# Fitting a nanobody to a bacterial lipoprotein

A surface that mixes charged and oily side chains poses a chemical problem: a binder must cover the nonpolar parts without leaving polar groups stripped of water and partners. This site on a bacterial lipoprotein set arginines and aspartates among aromatic and aliphatic residues.

Target sequence: MRVISFLTLPLVLAACSPSSPPAGDALFSTLSDLCGQAFEGRVVSDDPRDADWASEILTLHVRECTPGQLRMPMHVGDNRSRTFVLSRVAGGLEFKHEHRHEDGIEDVLSQYGGTTVATPTESHAEFPADQFTRVLFDREGIAVSMQNVWSITLTDTTFTYALDRPGRHFEAEFDLTEPVDAPPPPWGAG

Starting nanobody: QVQLVETGGGLVQAGGSLRLSCAASGSISSVSAMGWFRQAPGKEREFVATIRTGSGRIYYADSVKGRFTISRDNGKNMVYLQMHSLKPEDTAIYYCAAFELLKNLPGLELEYWGQGTQVTVSS

A model of the two together, with the target as the first chain:
């Protein structure tokens, strides 16, 4: 009369893997950790179209930081027109250039940049010109710049801002090892 | 609109000389820089020499300093590139270019390009 077999059901322990960080999280977080600090830089590329820039000291200020956005003015000597705007977005990072005139009125050539397509690394992100930027540049008569790819490279000692398209390279490098006093605010900041 | 036409390319032996000319026409009053770029097979277009139309300031690529001279005529319709001591690595298509430079906006300049002229330097 009946043998009772105990069926031992194997217990499969599903290890809870930590969720993957959002794309670009490491690079964004490293920059966010610099909040409040400012750094000097210089143009390190050699295109003669940039010679006036190359004669100036550049200042990067990681000025306004939220969990989702960094606003980082980049002054060219006494010109305070430019702010880099780096944002967390679905699928990566967005990098935009905000430009204002000395009176604070926003320039027509403003809010251009792009969103990452290639997955950012902890040290590098590339931002091909987005649709808004391509429409803006075409409308403003600078259509070759629709091919622009901006990039940020971040090491322990440097922040590098670059722009590339066929036949054009611009690169500015900032020394993160020697912070400087905070510069005056960008034009249009209260 | 600016139109640029290059002349003066050709075949030359190493150590030789050539003079390139660029005729500019159209709306040239807004041009702030003019110059020469070159593109060798399989390479990106690279800077050779430029001249600022206002200040007259001249810039050369390191690879051509002392061998090439850029100049403009007084009418400002012609730009020249005098090339001496030519080397095989100077072989390229040479393009005349004109730019309206936008202050503090790197990589956003208005650009005008000629069709190019071939320079071939034989050893």
């Amino acid at each position: 009369m009946r043998v009772i077999s105990f069926l031992t059901l194997p217990l499969v322990l599903a290890a809870c893997s930590p969720s993957s960080p959002p794309a670009g999280d490491a690079l964004f977080s490293t920059l966010s950790d610099l909040c409040g600090q400012a750094f000097e830089g210089r143009v390190v590329s050699d295109d003669p179209r940039d010679a006036d820039w190359a004669s100036e000291i550049l200042t990067l200020h990681v000025r306004e930081c939220t969990p989702g956005q960094l606003r980082m003015p980049m002054h060219v000597g006494d010109n305070r027109s430019r702010t880099f705007v780096l944002s967390r977005v679905a699928g990566g990072l967005e990098f935009k250039h905000e430009h204002r005139h000395e009176d604070g009125i926003e320039d027509v050539l403003s809010q251009y940049g792009g969103t990452t397509v290639a997955t950012p690394t902890e040290s590098h992100a590339e931002f091909p010109a987005d649709q808004f930027t391509r429409v803006l540049f075409d409308r403003e008569g600078i259509a070759v710049s629709m091919q622009n790819v901006w990039s940020i490279t971040l090491t322990d000692t440097t922040f590098t801002y670059a722009l590339d398209r066929p036949g054009r390279h611009f690169e500015a490098e900032f020394d993160l090892t020697e912070p400087v006093d905070a510069p005056p605010p960008p034009w249009g900041a209260g | 609109q600016v139109q640029l036409v290059e002349t003066g390319g050709g075949l030359v032996q190493a150590g030789g000389s050539l003079r390139l000319s660029c005729a500019a026409s159209g709306s040239i009053s807004s041009v702030s820089a003019m110059g020469w770029f070159r593109q060798a097979p399989g390479k990106e277009r690279e800077f050779v020499a430029t001249i600022r139309t206002g200040s007259g300031r001249i810039y050369y690529a390191d690879s051509v300093k002392g061998r090439f001279t850029i100049s403009r005529d007084n009418g400002k319709n012609m730009v020249y590139l005098q090339m001496h001591s030519l080397k095989p690595e100077d072989t390229a298509i040479y393009y005349c270019a004109a730019f309206e430079l936008l202050k503090n906006l790197p990589g956003l300049e208005l650009e005008y390009w000629g069709q190019g002229t071939q320079v071939t330097v034989s050893s």

Residues are numbered sequentially along each chain, without an antibody numbering scheme. All structures and rankings were computed, and none was checked by experiment.

The nanobody initially made most of its contacts through its third binding loop, CDR3, while CDR2 and the framework met the target's loop around Pro48 and Arg49. Each round mutated the nanobody and compared the result with the best design so far.

## Round 1: Ala33→Met and Asn104→Gly

The pair ranked better and was carried forward. In CDR1, Ala33 had made no steady contact, whereas the longer methionine reached the target's Pro48 and Arg49. In CDR3, Gly104 gave up packing against target Asn79 but kept the backbone hydrogen bond to Arg82. The binder's Arg52 lost its hydrogen bond to the Pro48 backbone. The added nonpolar contact plausibly outweighed these losses, although neither mutation was tested alone.

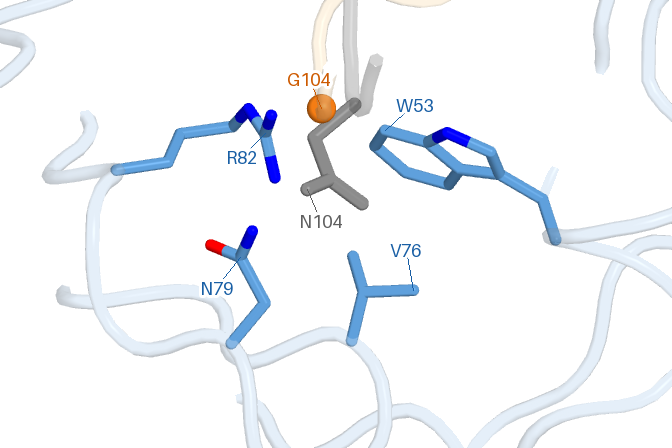
Asn104→Gly near target Trp53, Asn79 and Arg82, with the old side chain in gray, the new in orange and target residues in blue. Throughout, dashed lines are the polar contacts of just the one model drawn; the text counts only contacts that most of the models share.

## Round 2: Leu101→Glu and Glu109→Gln

These CDR3 mutations were computed to be highly unfavorable, leaving no reliable binding arrangement. Leu101 had rested against the target's Arg49, and Glu109 had formed salt bridges with Arg49, Arg165 and Arg168. Glutamine resembles glutamate in shape but lacks its charge, so it probably served these arginines poorly. Losing the leucine may also have mattered.

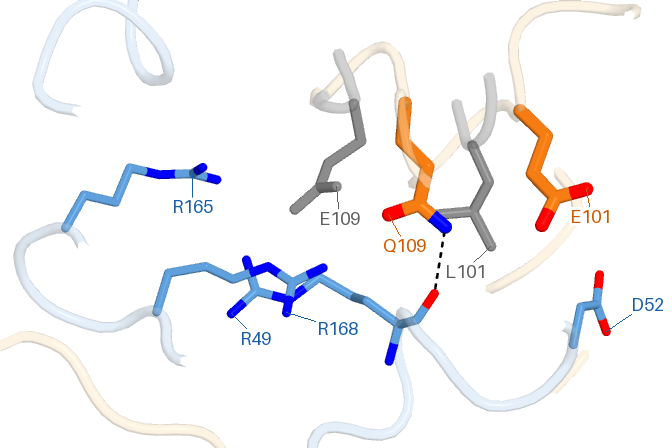
Glu109→Gln and Leu101→Glu with target Arg49, Asp52, Arg165 and Arg168.

## Round 3: Gly104→Tyr and Leu110→Tyr

The ranking was essentially unchanged, and the round 1 design was retained. Tyr104 packed against target Asn79 but lost the backbone hydrogen bond to Arg82. Tyr110 kept the leucine's contact with target Ile142, also touched Gly141, and hydrogen-bonded to the Glu140 backbone. Both positions could evidently accommodate a ring, with no net benefit.

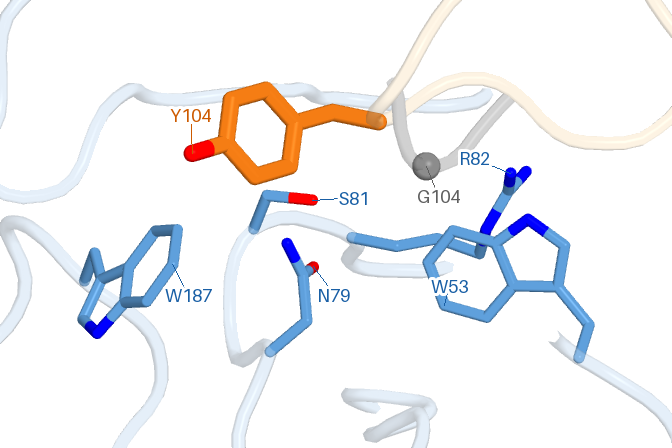
Gly104→Tyr beside target Trp53, Asn79 and Arg82.

## Round 4: Tyr59→Met, Pro106→Tyr, Gly107→Trp and Glu109→Lys

This variant ranked far worse and could not be placed confidently on the target. Tyr59 in CDR2 had covered target Pro48 and Ala51, Pro106 had lain against Trp53 and Phe170, and the Gly107 backbone had bonded to Ser145 and Arg165. Large rings may have crowded this closely fitted stretch, while Lys109 would have brought positive charge toward the target's arginines.

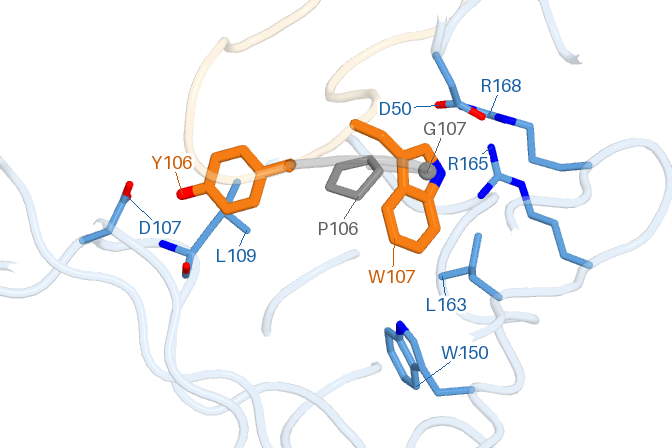
Gly107→Trp and Pro106→Tyr, laid onto the earlier design's pose, near target Trp150, Leu163, Arg165 and Arg168.

## Round 5: Lys103→Ser, Gly104→Lys, Glu109→Arg and Leu110→Tyr

The combination was strongly unfavorable in the calculation, which found no dependable pose. Lys103 had only grazed target Asn79, and Tyr110 had been accommodated in round 3. Electrostatic repulsion was the likelier problem: Arg109 replaced the acid that paired with the target's arginines, and Lys104 added a cation near target Arg82.

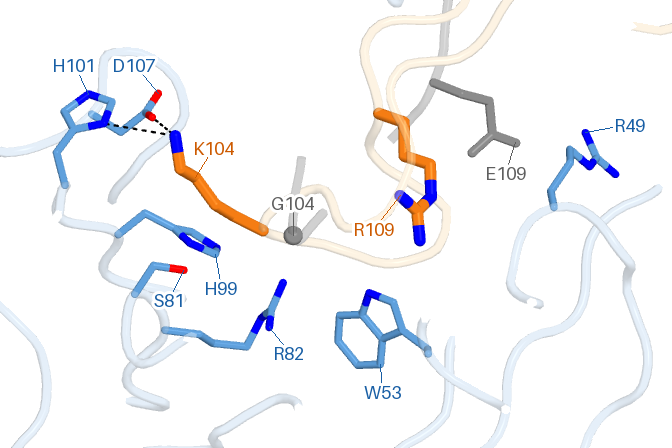
Glu109→Arg and Gly104→Lys with target Arg49, Trp53 and Arg82.

## Round 6: Met33→Glu, Arg52→Tyr, Leu102→Val and Leu105→Arg

The design ranked much worse. Glu33 touched target Arg49 but no longer Pro48. Tyr52 packed and hydrogen-bonded against both, at the cost of the salt bridge to target Asp52. The binder's Phe37, Phe47 and Tyr59 also lost contacts along this loop.

In CDR3, Val102 remained as marginal as the leucine. Arg105 kept its predecessor's packing on target His99 and Leu109, adding hydrogen bonds to both and a salt bridge to Asp107, though it lay near the like-charged Arg82. The weakened hold around Pro48 may have outweighed these additions.

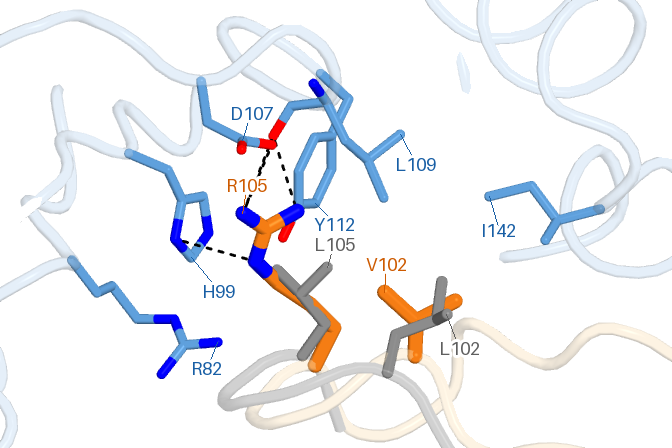
Leu105→Arg and Leu102→Val among target Arg82, His99, Asp107, Leu109 and Ile142.

## Round 7: Thr50→Leu, Phe99→Glu, Lys103→Gln and Glu109→Tyr

These mutations ranked far worse, with no trustworthy complex. Thr50 and Lys103 had made only glancing contacts, but Phe99 and Glu109 had both engaged target Arg49. Removing the ring that lay against this arginine, together with the charge that paired with it, probably did most of the damage.

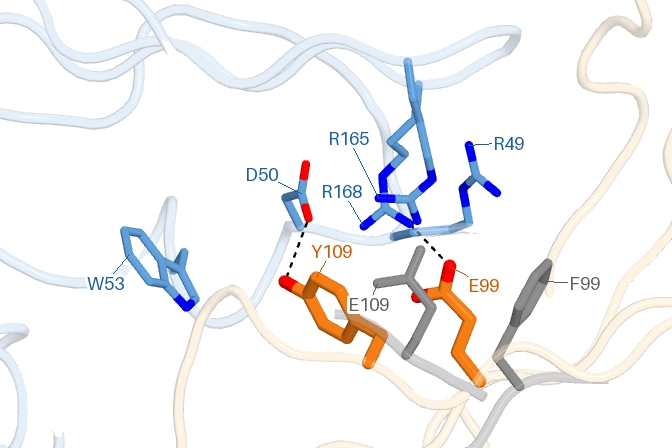
Glu109→Tyr and Phe99→Glu near target Arg49, Arg165 and Arg168.

## Round 8: Met33→Glu and Leu108→Phe

This pair was computed to be unfavorable. Glu33 again lost the contact with target Pro48. Phe108 occupied the leucine's place against target Tyr112, Phe137 and Ile142 and extended to Ser145. Its neighbors fared less well: Gly107 lost its hydrogen bond to Ser145, and Leu110 left Ile142. The larger ring may have displaced the loop, and new hydrogen bonds from the binder's Glu44 and Arg52 apparently did not compensate.

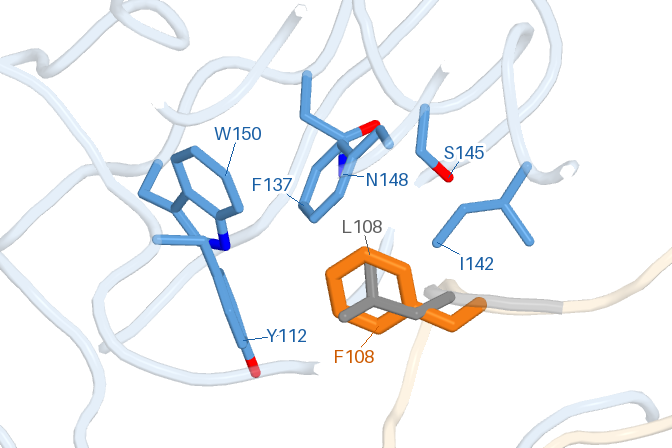
Leu108→Phe among target Tyr112, Phe137, Ile142 and Ser145.

## Round 9: Thr50→Asn, Phe99→Ala, Gly107→Ile and Leu110→Asp

The ranking became much worse, and the pose uncertain. Ala99 removed the ring that had covered target Arg49, and Asp110 put a charge where leucine had touched Ile142. Gly107 had bonded to the target through its backbone, a close approach that branched isoleucine might obstruct. The individual effects could not be separated.

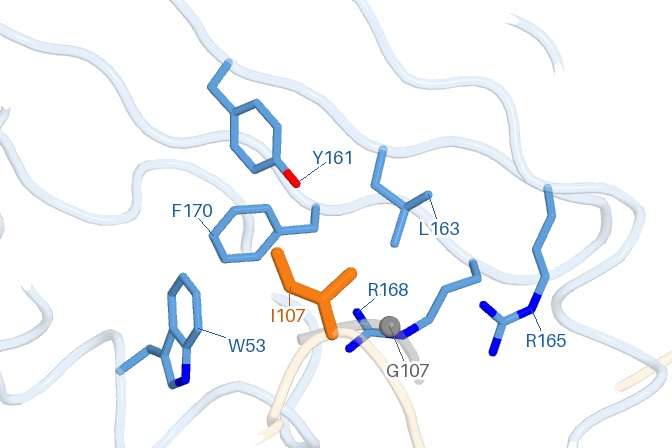
Gly107→Ile near target Trp53, Leu163, Arg165 and Phe170.

## Round 10: Ser32→Thr and Leu110→Thr

The variant ranked better and became the best design so far. Position 32 in CDR1 had no steady contact before or after. Thr110 exchanged packing on target Ile142 for a hydrogen bond to the Gly141 backbone. Gly107 also gained a backbone bond to target Asn148, while Phe37 lost touch with Arg49. A small hydroxyl-bearing residue seemed to suit this target loop, though an indirect effect of Thr32 remained possible.

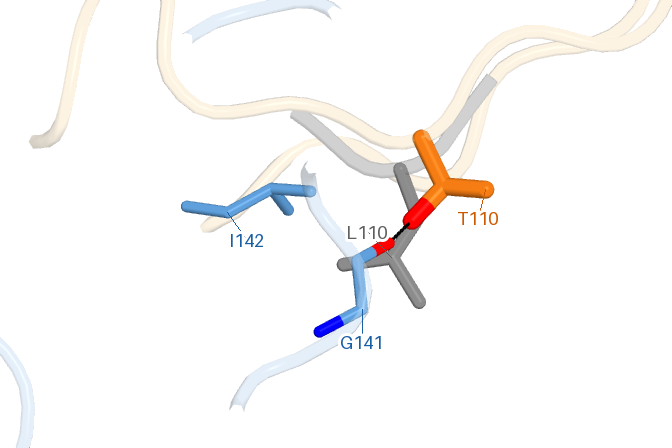
Leu110→Thr beside target Gly141 and Ile142.

## Round 11: Arg52→His and Phe99→Asp

The calculation rated this pair very unfavorable and gave no credible pose. Histidine, shorter and mostly neutral, was unlikely to preserve the salt bridge from the binder's Arg52 to the target's Asp52. Aspartate might seem a natural partner for target Arg49, but it lacked the broad face that Phe99 had laid against that side chain.

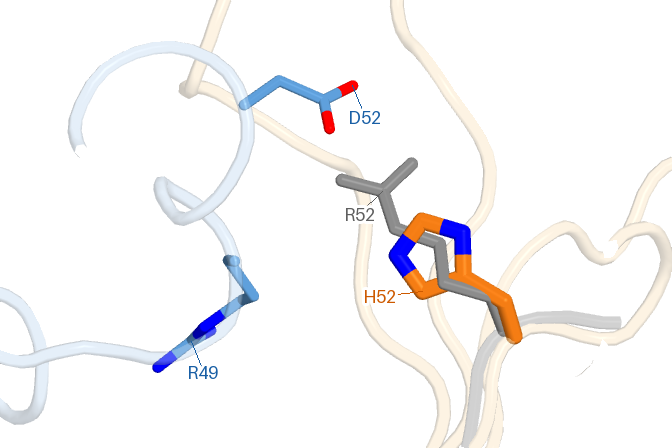
Arg52→His, laid onto the earlier design's pose, with target Arg49 and Asp52.

## Round 12: Thr32→Asn, Thr50→Gly, Leu102→Ile and Leu105→Arg

Together these ranked better, and all four were carried forward. Asn32 made no steady contact, and Gly50 gave up touching target Pro48. Ile102 packed against target Leu109 and Ile142, where leucine had only brushed Leu109. Arg105 repeated its round 6 interactions, including the salt bridge to target Asp107, which probably offset the nearby Arg82. This time Met33 and Arg52 were still present, and Arg52 gained a bond to the target's Arg49 backbone. The binder's Glu109 lost its salt bridge to Arg49 but gained a backbone bond to Ser145.

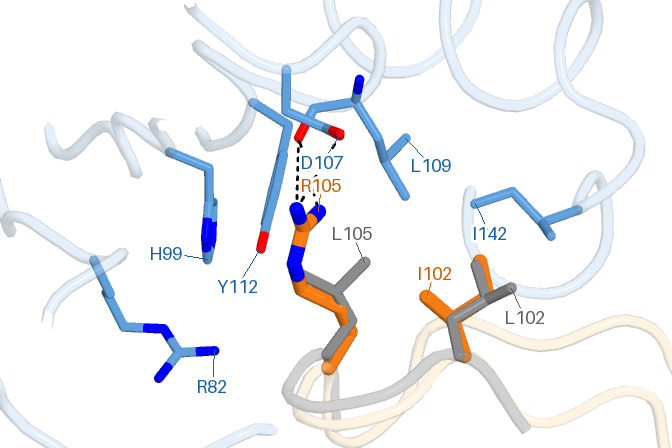
Leu105→Arg and Leu102→Ile with target His99, Asp107, Leu109 and Ile142.

## Round 13: Phe99→Glu and Leu108→Lys

The result ranked far worse, and no placement was convincing. Leu108 had nestled among target Leu109, Tyr112, Phe137 and Ile142, an oily setting in which a lysine charge would be costly to bury. Glu99 again removed the aromatic contact with target Arg49. Either change could have disrupted the interface.

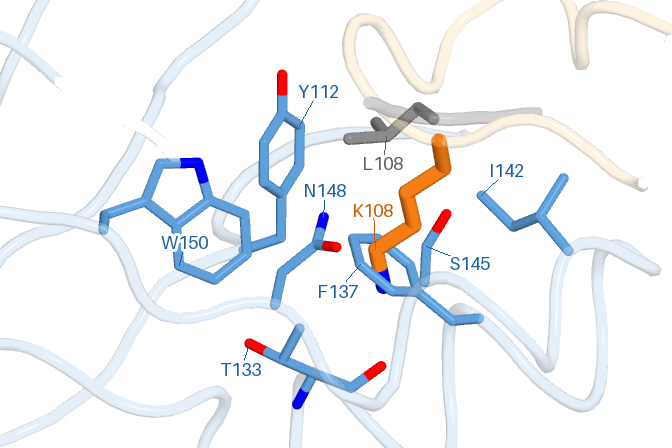
Leu108→Lys, laid onto the earlier design's pose, among target Tyr112, Phe137, Ile142 and Trp150.

## Round 14: Met33→Leu and Arg105→Leu

These substitutions ranked worse. Leu33 touched target Arg49 but missed Pro48. Leu105 still packed on target His99 and Leu109, but could form neither the arginine's hydrogen bonds nor its salt bridge. Ile102 also lost its packing, and Arg52 its bond to the Arg49 backbone. The result was consistent with contributions from both Met33 and Arg105, without isolating either.

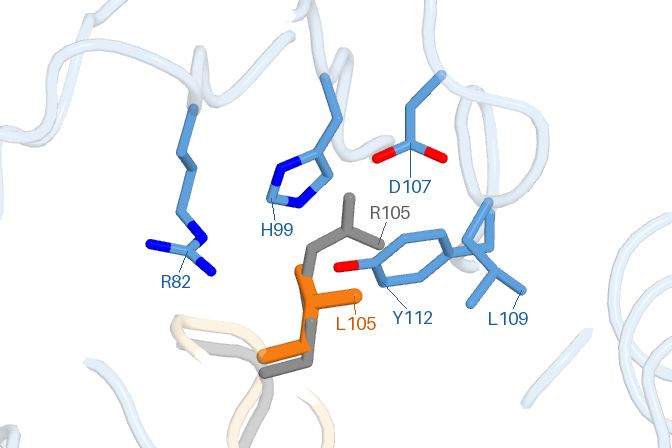
Arg105→Leu near target Arg82, His99, Asp107 and Leu109.

## Round 15: Tyr59→His, Arg105→Phe, Gly107→Gln and Leu108→Arg

This set was computed to be very unfavorable. His59 retained target Pro48 but lost Ala51, and Phe105 kept only packing on His99. Gln107 engaged target Tyr112, while its backbone lost the bonds to Asn148 and Arg165. Arg108 abandoned the target's Tyr112, Phe137 and Ile142 and paired with Asp107. Although Lys103 gained a salt bridge to target Glu56, the binder's Glu109 now lay near the like-charged Asp50. New ion pairs apparently could not replace the loop's earlier fit.

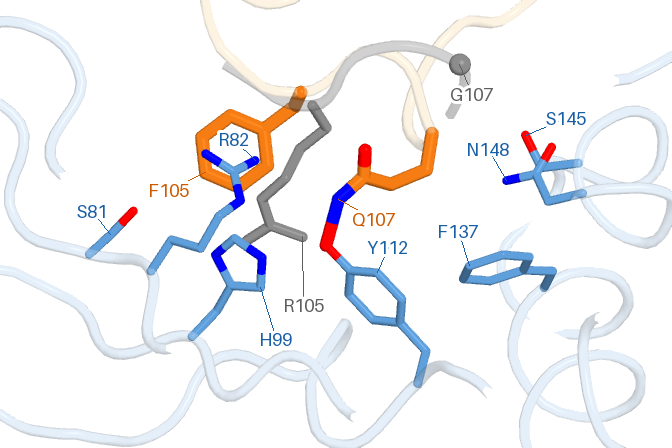
Gly107→Gln and Arg105→Phe with target His99, Tyr112, Ser145 and Asn148.

## Round 16: Arg105→Ile and Leu108→Tyr

The pair ranked much worse. Ile105 lost the arginine's polar interactions and made only faint contacts. Tyr108 remained against target Tyr112, Phe137 and Ile142 and hydrogen-bonded to Trp150, but lost Leu109. Ile102 lost its packing, and the binder's Glu109 traded its Ser145 bond for the earlier Arg49 salt bridge. As in round 8, a ring at 108 accompanied losses among its neighbors.

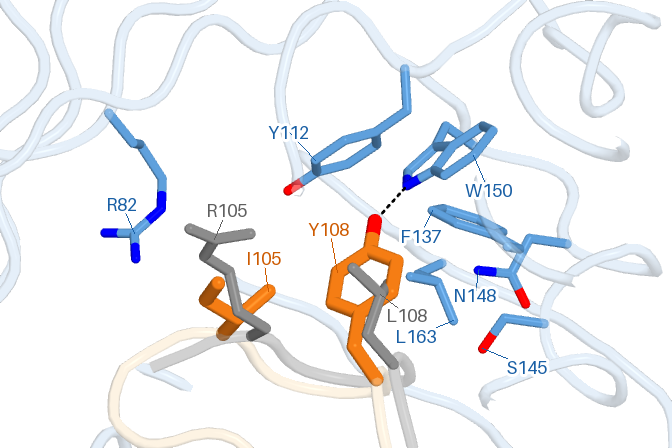
Leu108→Tyr and Arg105→Ile near target Arg82, Tyr112, Phe137 and Trp150.

## The final design

The round 12 design was the best overall. It ranked far better than the start and had a confidently predicted interface, carrying Ser32→Asn, Ala33→Met, Thr50→Gly, Leu102→Ile, Asn104→Gly, Leu105→Arg and Leu110→Thr.

Final sequence: QVQLVETGGGLVQAGGSLRLSCAASGSISSVNMMGWFRQAPGKEREFVAGIRTGSGRIYYADSVKGRFTISRDNGKNMVYLQMHSLKPEDTAIYYCAAFELIKGRPGLETEYWGQGTQVTVSS

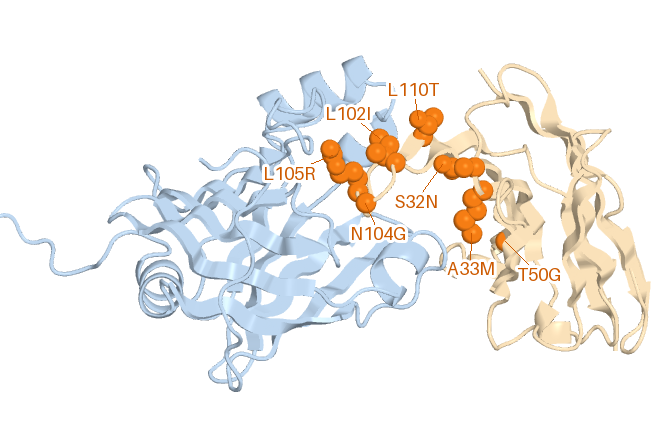
The final complex, with the target in pale blue, the binder in pale orange and side chains that differ from the start as orange spheres.

## What this target wants from a binder

The predictions favored a CDR3 that matched each patch of the site in turn: Ile102 against target Leu109 and Ile142, Arg105 reaching Asp107, Pro106 against Trp53 and Phe170, and Leu108 beside Tyr112 and Phe137. Glycine at binder position 107 let the backbone approach closely, Thr110 bonded to target Gly141, and the acidic Glu109 and Glu111 met the target's arginines. Around target Pro48 and Arg49, the favored binder residues were the nonpolar or aromatic Met33, Tyr59, Phe99 and Leu101, with Arg52 pairing with target Asp52.

Designs ranked worse whenever they removed the charge at binder position 109, enlarged 107, put a ring or cation at 108, or placed acids at 33, 99 or 101. Because mutations always came in groups, these preferences remained inferences, best supported where the same pattern recurred.